# Nanobody variants against thioredoxin

The target is thioredoxin from Eubacteriales.

Target sequence: MAARINEQQFEEKVLKADKPVLVDFYSDTCIPCKRMAGVLGEIEDDYDGKLDVFKINVNYEQGLAGKYEVMSAPTLIYFIHGEQQWRLTGVVKREEITKLVTDI

Starting nanobody binder, numbered sequentially along the chain: EVQLVESGGGLVQAGGSLRLFCAASGFTKRIAHMAWLRQAPGKRREWVAMIGDDGDTKYADSVKDRFTISRDNAKNTVSLQMNSLKPEDTAIYFCAAEPPSDKGPTESDVHWGQGTQVTVSS

All structures and binding changes described here are computed predictions, not experimental measurements.

## Variant 1

Is mutating the binder's Val110 to Ile bad news for predicted binding?

Result: Yes, it is bad news. In the parent sequence, Val110 of CDR3 rests against target Ile31 and Pro32, whereas the variant cannot be placed reliably. Isoleucine adds only one carbon, which suggests that this hydrophobic spot has little spare room. Val110 stays.

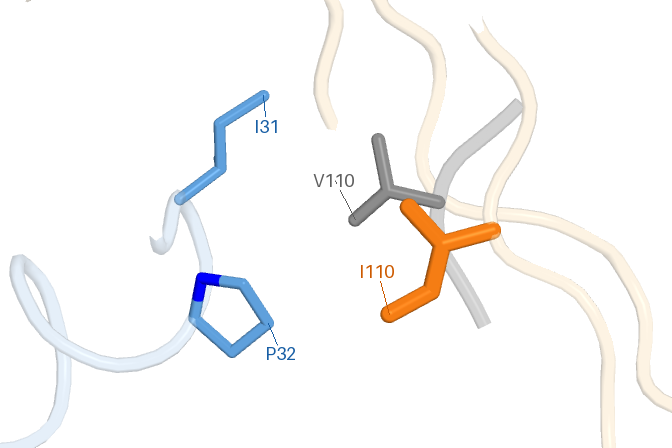
Val110 to Ile is overlaid on the parent's pose near target Ile31 and Pro32, with the old side chain gray, the new one orange and target residues blue. The close-ups each come from a single predicted structure, whose polar contacts are dashed; the text counts only contacts that most of the models share.

## Variant 2

Does the Thr106 to Ile variant outperform the parent sequence in modelled binding?

Result: No, it underperforms badly. Thr106 in CDR3 lies against target Ser72 and Thr89, and no dependable pose emerges with isoleucine. Exchanging a hydroxyl for an ethyl group may crowd the site or remove useful polarity. Thr106 is retained.

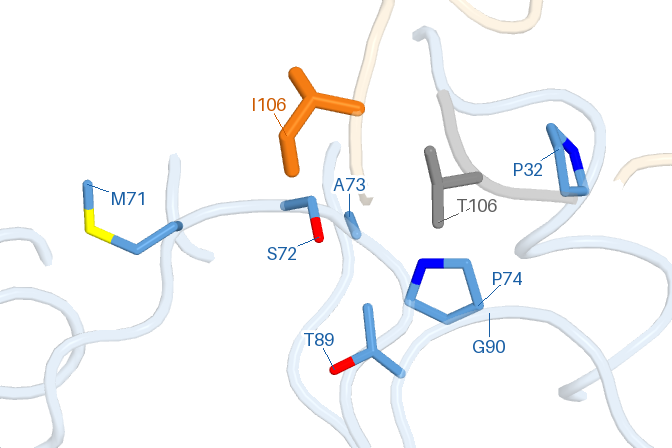
Thr106 to Ile is overlaid on the parent's pose, with target residues including Ser72, Ala73 and Thr89.

## Variant 3

Suppose Ala32 to Leu and Lys58 to Asp are introduced into the binder. What happens to its binding?

Result: Little change is predicted. Position 32 in CDR1 has no lasting target contact with either side chain. In CDR2, Asp58 just grazes target Lys34, where Lys58 has no steady partner, and binder Leu37 loses its contact with target Ile31. The opposite charges apparently meet too loosely to matter here. Neither mutation is carried forward.

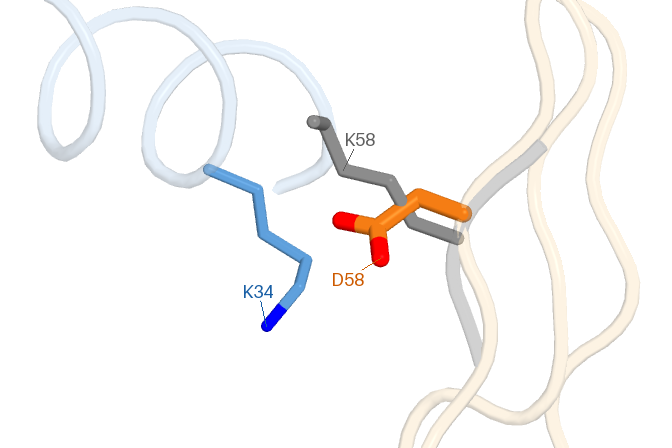
Lys58 to Asp is shown with target Lys34.

## Variant 4

Is Glu98 to Asn an upgrade over the parent sequence for predicted binding?

Result: No, it is a severe downgrade. Glu98 in CDR3 forms a salt bridge with target Arg35 and leans on target Pro32. Asparagine is shorter and neutral, so it cannot supply that bridge. This is a likely cause, although the variant's pose is too uncertain to confirm it. Glu98 stays.

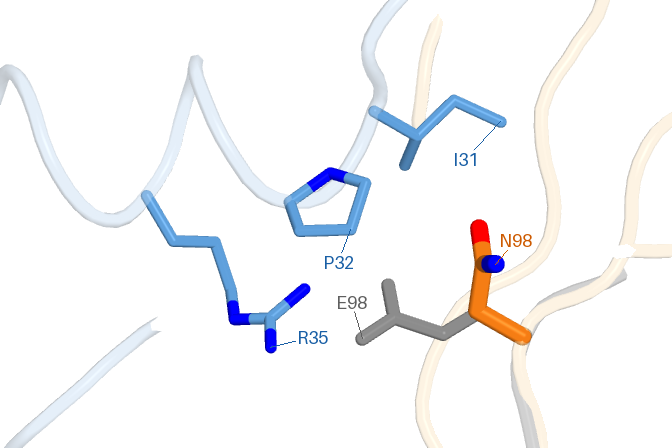
Glu98 to Asn is overlaid on the parent's pose beside target Ile31, Pro32 and Arg35.

## Variant 5

The budget covers only variants expected to improve binding. Does His33 to Tyr with Thr106 to Trp qualify?

Result: It does not; predicted binding falls sharply. In the parent sequence, His33 of CDR1 lies against target Arg35 and hydrogen-bonds to it, while Thr106 meets target Ser72 and Thr89. The variant has no trustworthy pose. Tryptophan may be too bulky at 106, but the blame cannot be divided between the mutations. Both are dropped.

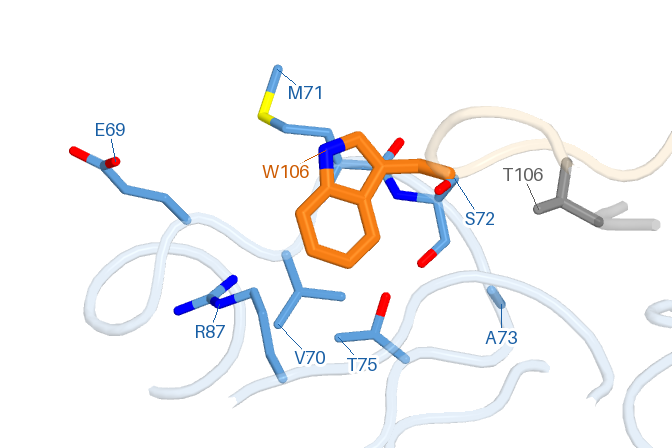
Thr106 to Trp is overlaid on the parent's pose, with target residues including Met71, Ser72 and Ala73.

## Variant 6

Is His33 to Ile bad news for the binder's modelled binding?

Result: No, it is neither good nor bad. Isoleucine gives up the hydrogen bond to target Arg35 but still touches that residue and also reaches target Ile31. Binder Met50 shifts from target Ile31 to Lys34, and binder Leu37 also lets go of target Ile31. The gains and losses seem to cancel, and the parent sequence is unchanged.

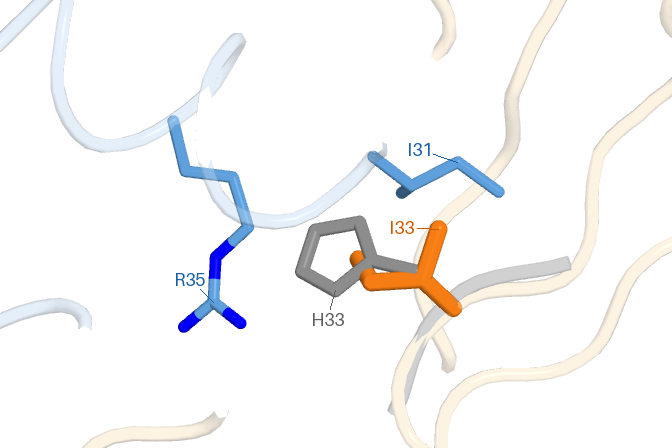
His33 to Ile is shown with target Ile31 and Arg35.

## Variant 7

Does the variant combining Ala32 to Asp and Pro105 to Ile outperform the parent sequence at binding?

Result: Yes, it is predicted to outperform. In CDR3, Ile105 keeps proline's backbone hydrogen bond with target Val91, but its packing moves from that residue to target Pro32. Asp32 brushes target Arg35, where alanine has no steady contact. Target Ile31 gains binder Glu98 as a partner and loses binder Val110. The new hydrophobic contact at 105 plausibly helps, though this pair does not isolate it. Both mutations enter the parent sequence.

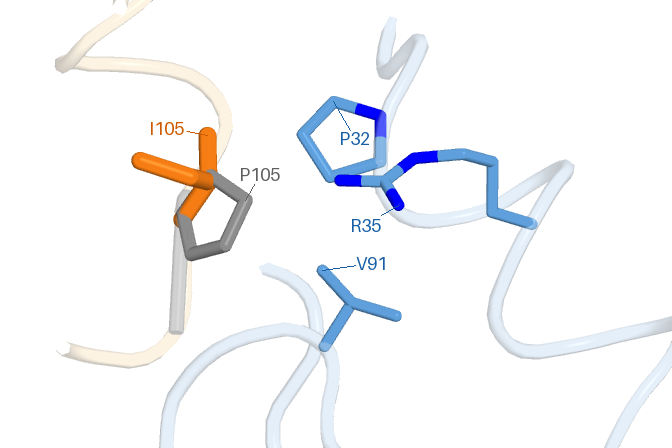
Pro105 to Ile is shown with target Pro32, Arg35 and Val91.

## Variant 8

Suppose the binder now receives Lys58 to Asp and Ile105 to Pro. What happens to its binding?

Result: It is expected to weaken greatly. Lys58 has no steady contact to lose, whereas Ile105 touches target Pro32 and bonds to the backbone of target Val91. Removing isoleucine may be costly, but without a reliable pose the contacts cannot explain the size of the drop. Neither mutation is kept.

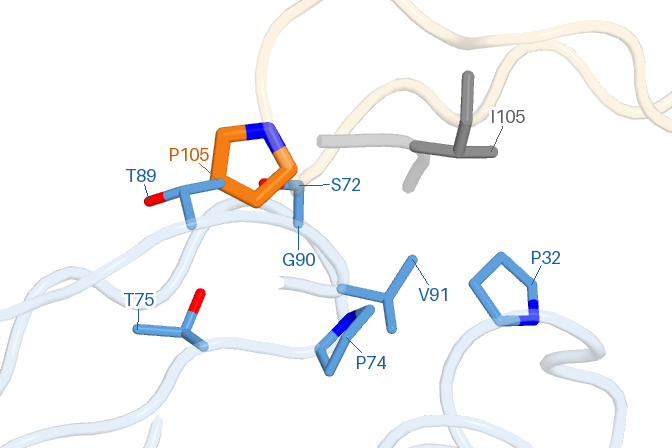
Ile105 to Pro is overlaid on the parent's pose, with target residues including Pro32, Gly90 and Val91.

## Variant 9

Is Asp32 to Leu with Lys58 to Asp an upgrade over the parent sequence for binding?

Result: Yes, it is a predicted upgrade. Leu32 settles against target Arg35, which aspartate only skims. Asp58 forms a salt bridge with target Lys34, replacing an unengaged, like-charged lysine. Binder Val110 regains target Ile31, while binder Thr106 loses target Thr89.

Neither mutation can be credited alone, and both are carried forward. This sequence differs from variant 3 only in having Ile105, suggesting that CDR3 influences how well these distant positions engage.

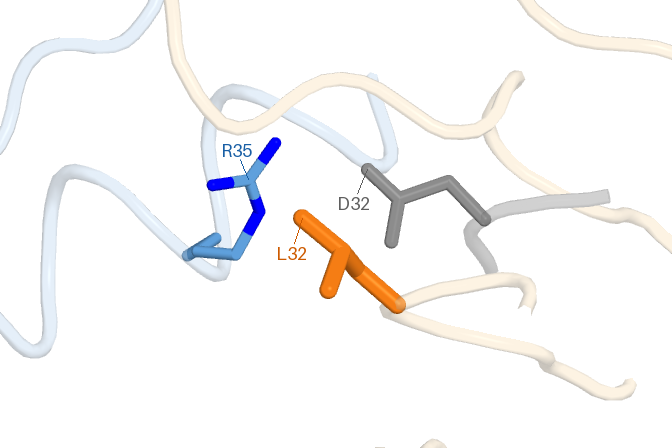
Asp32 to Leu is shown with target Arg35.

## Variant 10

With a budget only for improved binding, does the binder mutation His33 to Ala qualify?

Result: It does not; computed binding is flat. Histidine's packing against target Arg35 gives way to a faint touch on target Ile31. Binder Thr106 recovers target Thr89, but binder Gly104 loses a backbone hydrogen bond with target Val91. The histidine ring appears dispensable, yet with no gain the parent sequence stands.

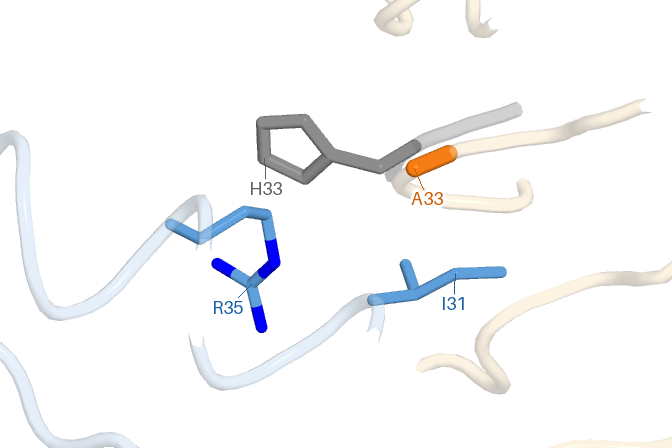
His33 to Ala is shown with target Ile31 and Arg35.

## Variant 11

Is pairing His33 to Ala with Gly52 to Glu bad news for the binder's predicted affinity?

Result: No, it is neither good nor bad. Ala33 again trades packing against target Arg35 for a slight contact with target Ile31. In CDR2, Glu52 only just reaches target Arg35, where glycine has no steady contact, and no salt bridge forms. Binder Thr106 picks up target Thr89 as binder Val110 loses target Pro32. Neither mutation is adopted.

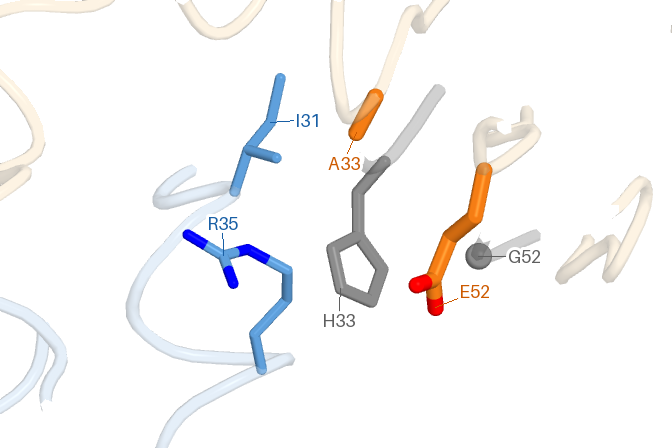
His33 to Ala and Gly52 to Glu are shown with target Ile31 and Arg35.

## Variant 12

Does the Thr106 to Ser variant outperform the parent sequence in computed binding?

Result: No, it underperforms. Thr106 now fits against target Ser72 and Ala73, while serine makes only glancing contacts with these and nearby residues. Binder Glu107 gains a hydrogen bond to target Thr29, but binder Gly104 loses its backbone bond to target Val91. Since isoleucine also does worse, the site seems to suit threonine's particular size and shape, methyl group included. Thr106 stays.

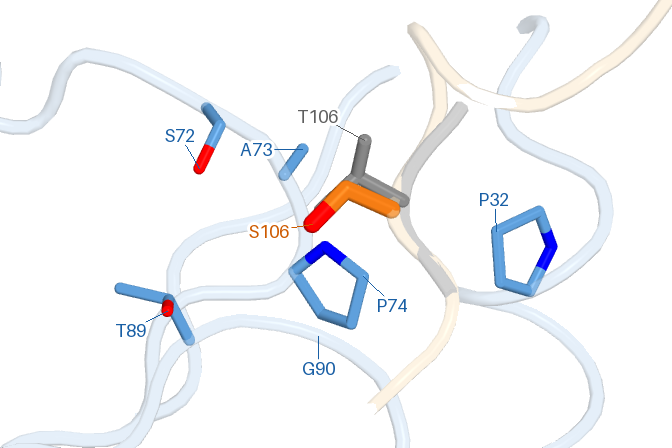
Thr106 to Ser is shown with target Pro32, Ser72, Ala73, Pro74, Thr89 and Gly90.

## Variant 13

Suppose Leu32 to Gly is introduced into the binder. What happens to its binding?

Result: It is predicted to improve. Glycine gives up leucine's contact with target Arg35 and makes no stable one of its own, while binder Met50 gains a contact with that arginine. A smaller, more flexible residue may let CDR1 and its neighbors settle better, though the contacts alone do not establish this. Gly32 joins the parent sequence.

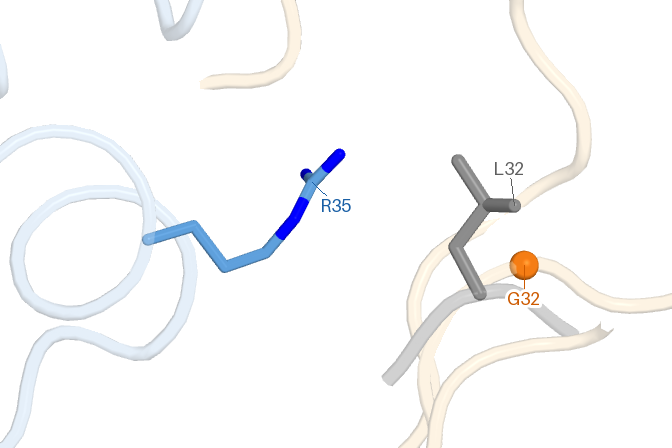
Leu32 to Gly is shown with target Arg35.

## Variant 14

Is Met50 to Trp an upgrade over the parent sequence for modelled binding?

Result: No, it is a downgrade. Met50 in CDR2 spans Lys34 and Arg35 on the target's helix, but tryptophan meets only Arg35. That arginine also loses its hydrogen bond with binder His33 and its packing with binder Glu98. A rigid ring probably adapts to these long side chains less well than flexible methionine does. Met50 remains.

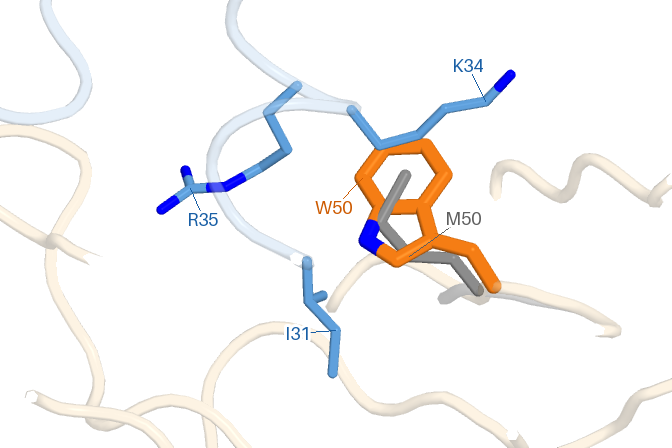
Met50 to Trp is shown with target Ile31, Lys34 and Arg35.

## Variant 15

Only variants that improve binding fit the budget. Does the binder mutation Ile105 to Pro qualify on its own?

Result: It does not; predicted binding goes down. Proline preserves the contact with target Pro32 and the backbone hydrogen bond with target Val91, and even adds packing against the latter. However, binder Gly104 loses its own backbone bond to target Val91. Isoleucine's advantage may therefore lie partly in the loop shape it permits. Ile105 is kept.

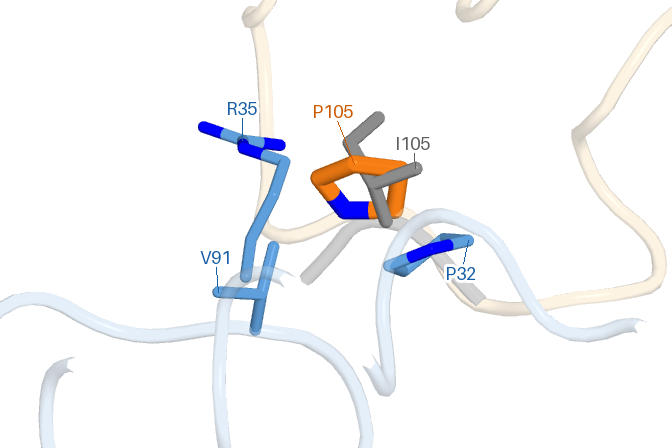
Ile105 to Pro is shown with target Pro32, Arg35 and Val91.

## Variant 16

Is His33 to Ala bad news for the binding of the current parent sequence?

Result: No, the prediction is good news. Histidine's hydrogen bond and packing with target Arg35 give way to light touches on target Ile31 and Arg35, while the binder's framework Trp47 gains a contact with target Thr29. The same mutation is neutral beside Leu32 in variant 10, so its benefit appears to depend on Gly32. Two small neighbors may let the binder seat differently. Ala33 is carried forward.

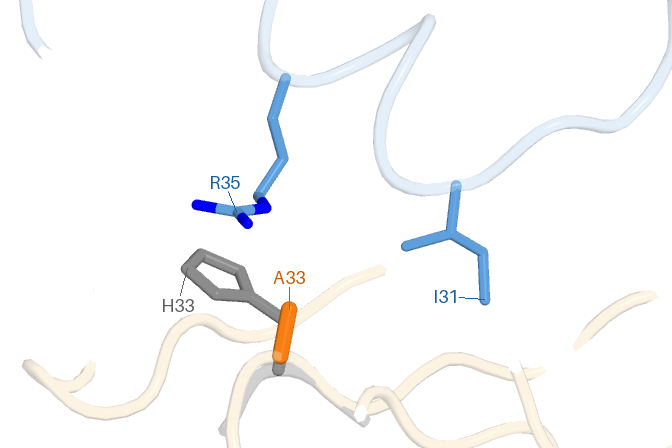
His33 to Ala is shown with target Ile31 and Arg35.

## Variant 17

Does the Met50 to Pro variant outperform the parent sequence in predicted binding?

Result: No, it underperforms by a wide margin. Proline keeps methionine's contact with target Lys34 but misses target Arg35. It also lacks a backbone amide hydrogen and may distort the strand leading into the CDR2 loop. As with tryptophan, only one of the two target residues is covered. Met50 stays.

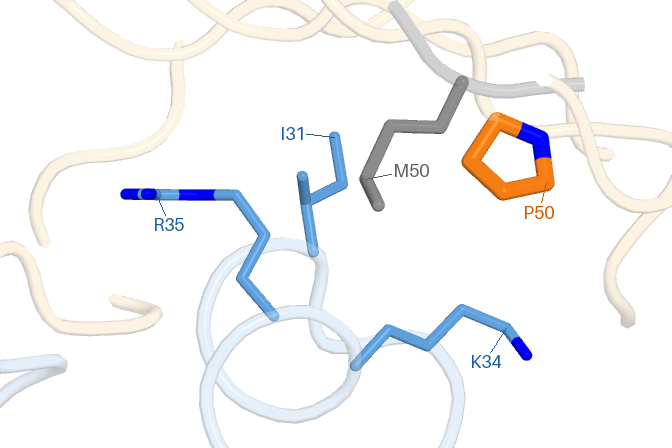
Met50 to Pro is shown with target Ile31, Lys34 and Arg35.

## The final design and what the target favors

The best design overall is variant 16: EVQLVESGGGLVQAGGSLRLFCAASGFTKRIGAMAWLRQAPGKRREWVAMIGDDGDTDYADSVKDRFTISRDNAKNTVSLQMNSLKPEDTAIYFCAAEPPSDKGITESDVHWGQGTQVTVSS

Relative to the start, it carries Ala32 to Gly, His33 to Ala, Lys58 to Asp and Pro105 to Ile. Its predicted binding is far better, and its modelled interface is moderately confident.

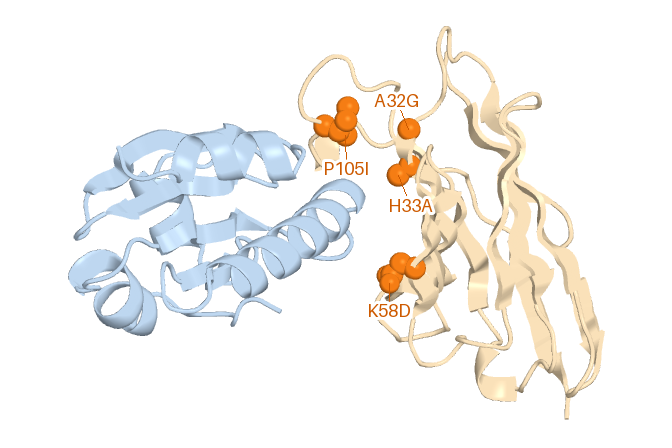
The final complex shows the target in pale blue and the binder in pale orange, with side chains that differ from the start as orange spheres.

The predictions favor a binder that pairs acids with the basic residues of the target's helix: Glu98 with target Arg35, and Asp58, never tested alone, with target Lys34. Flexible Met50 lies across both. Binder Ala35, Leu37, Trp47 and Val110 provide nonpolar cover around target Thr29 to Pro32, although only Val110 among them is varied here.

Along the target's loops, the predictions favor Ile105, with its backbone bonded to target Val91, and threonine at 106 against target Ser72. Binder Glu107, also never varied, hydrogen-bonds to target Ser27 and the backbone of target Ala73. In CDR1, small residues at 32 and 33 do best together, despite making little contact.

By these predictions, a binder should avoid losing the acid at 98, enlarging Val110, moving to a larger or smaller residue at 106, placing tryptophan at 50, or placing proline at 50 or 105.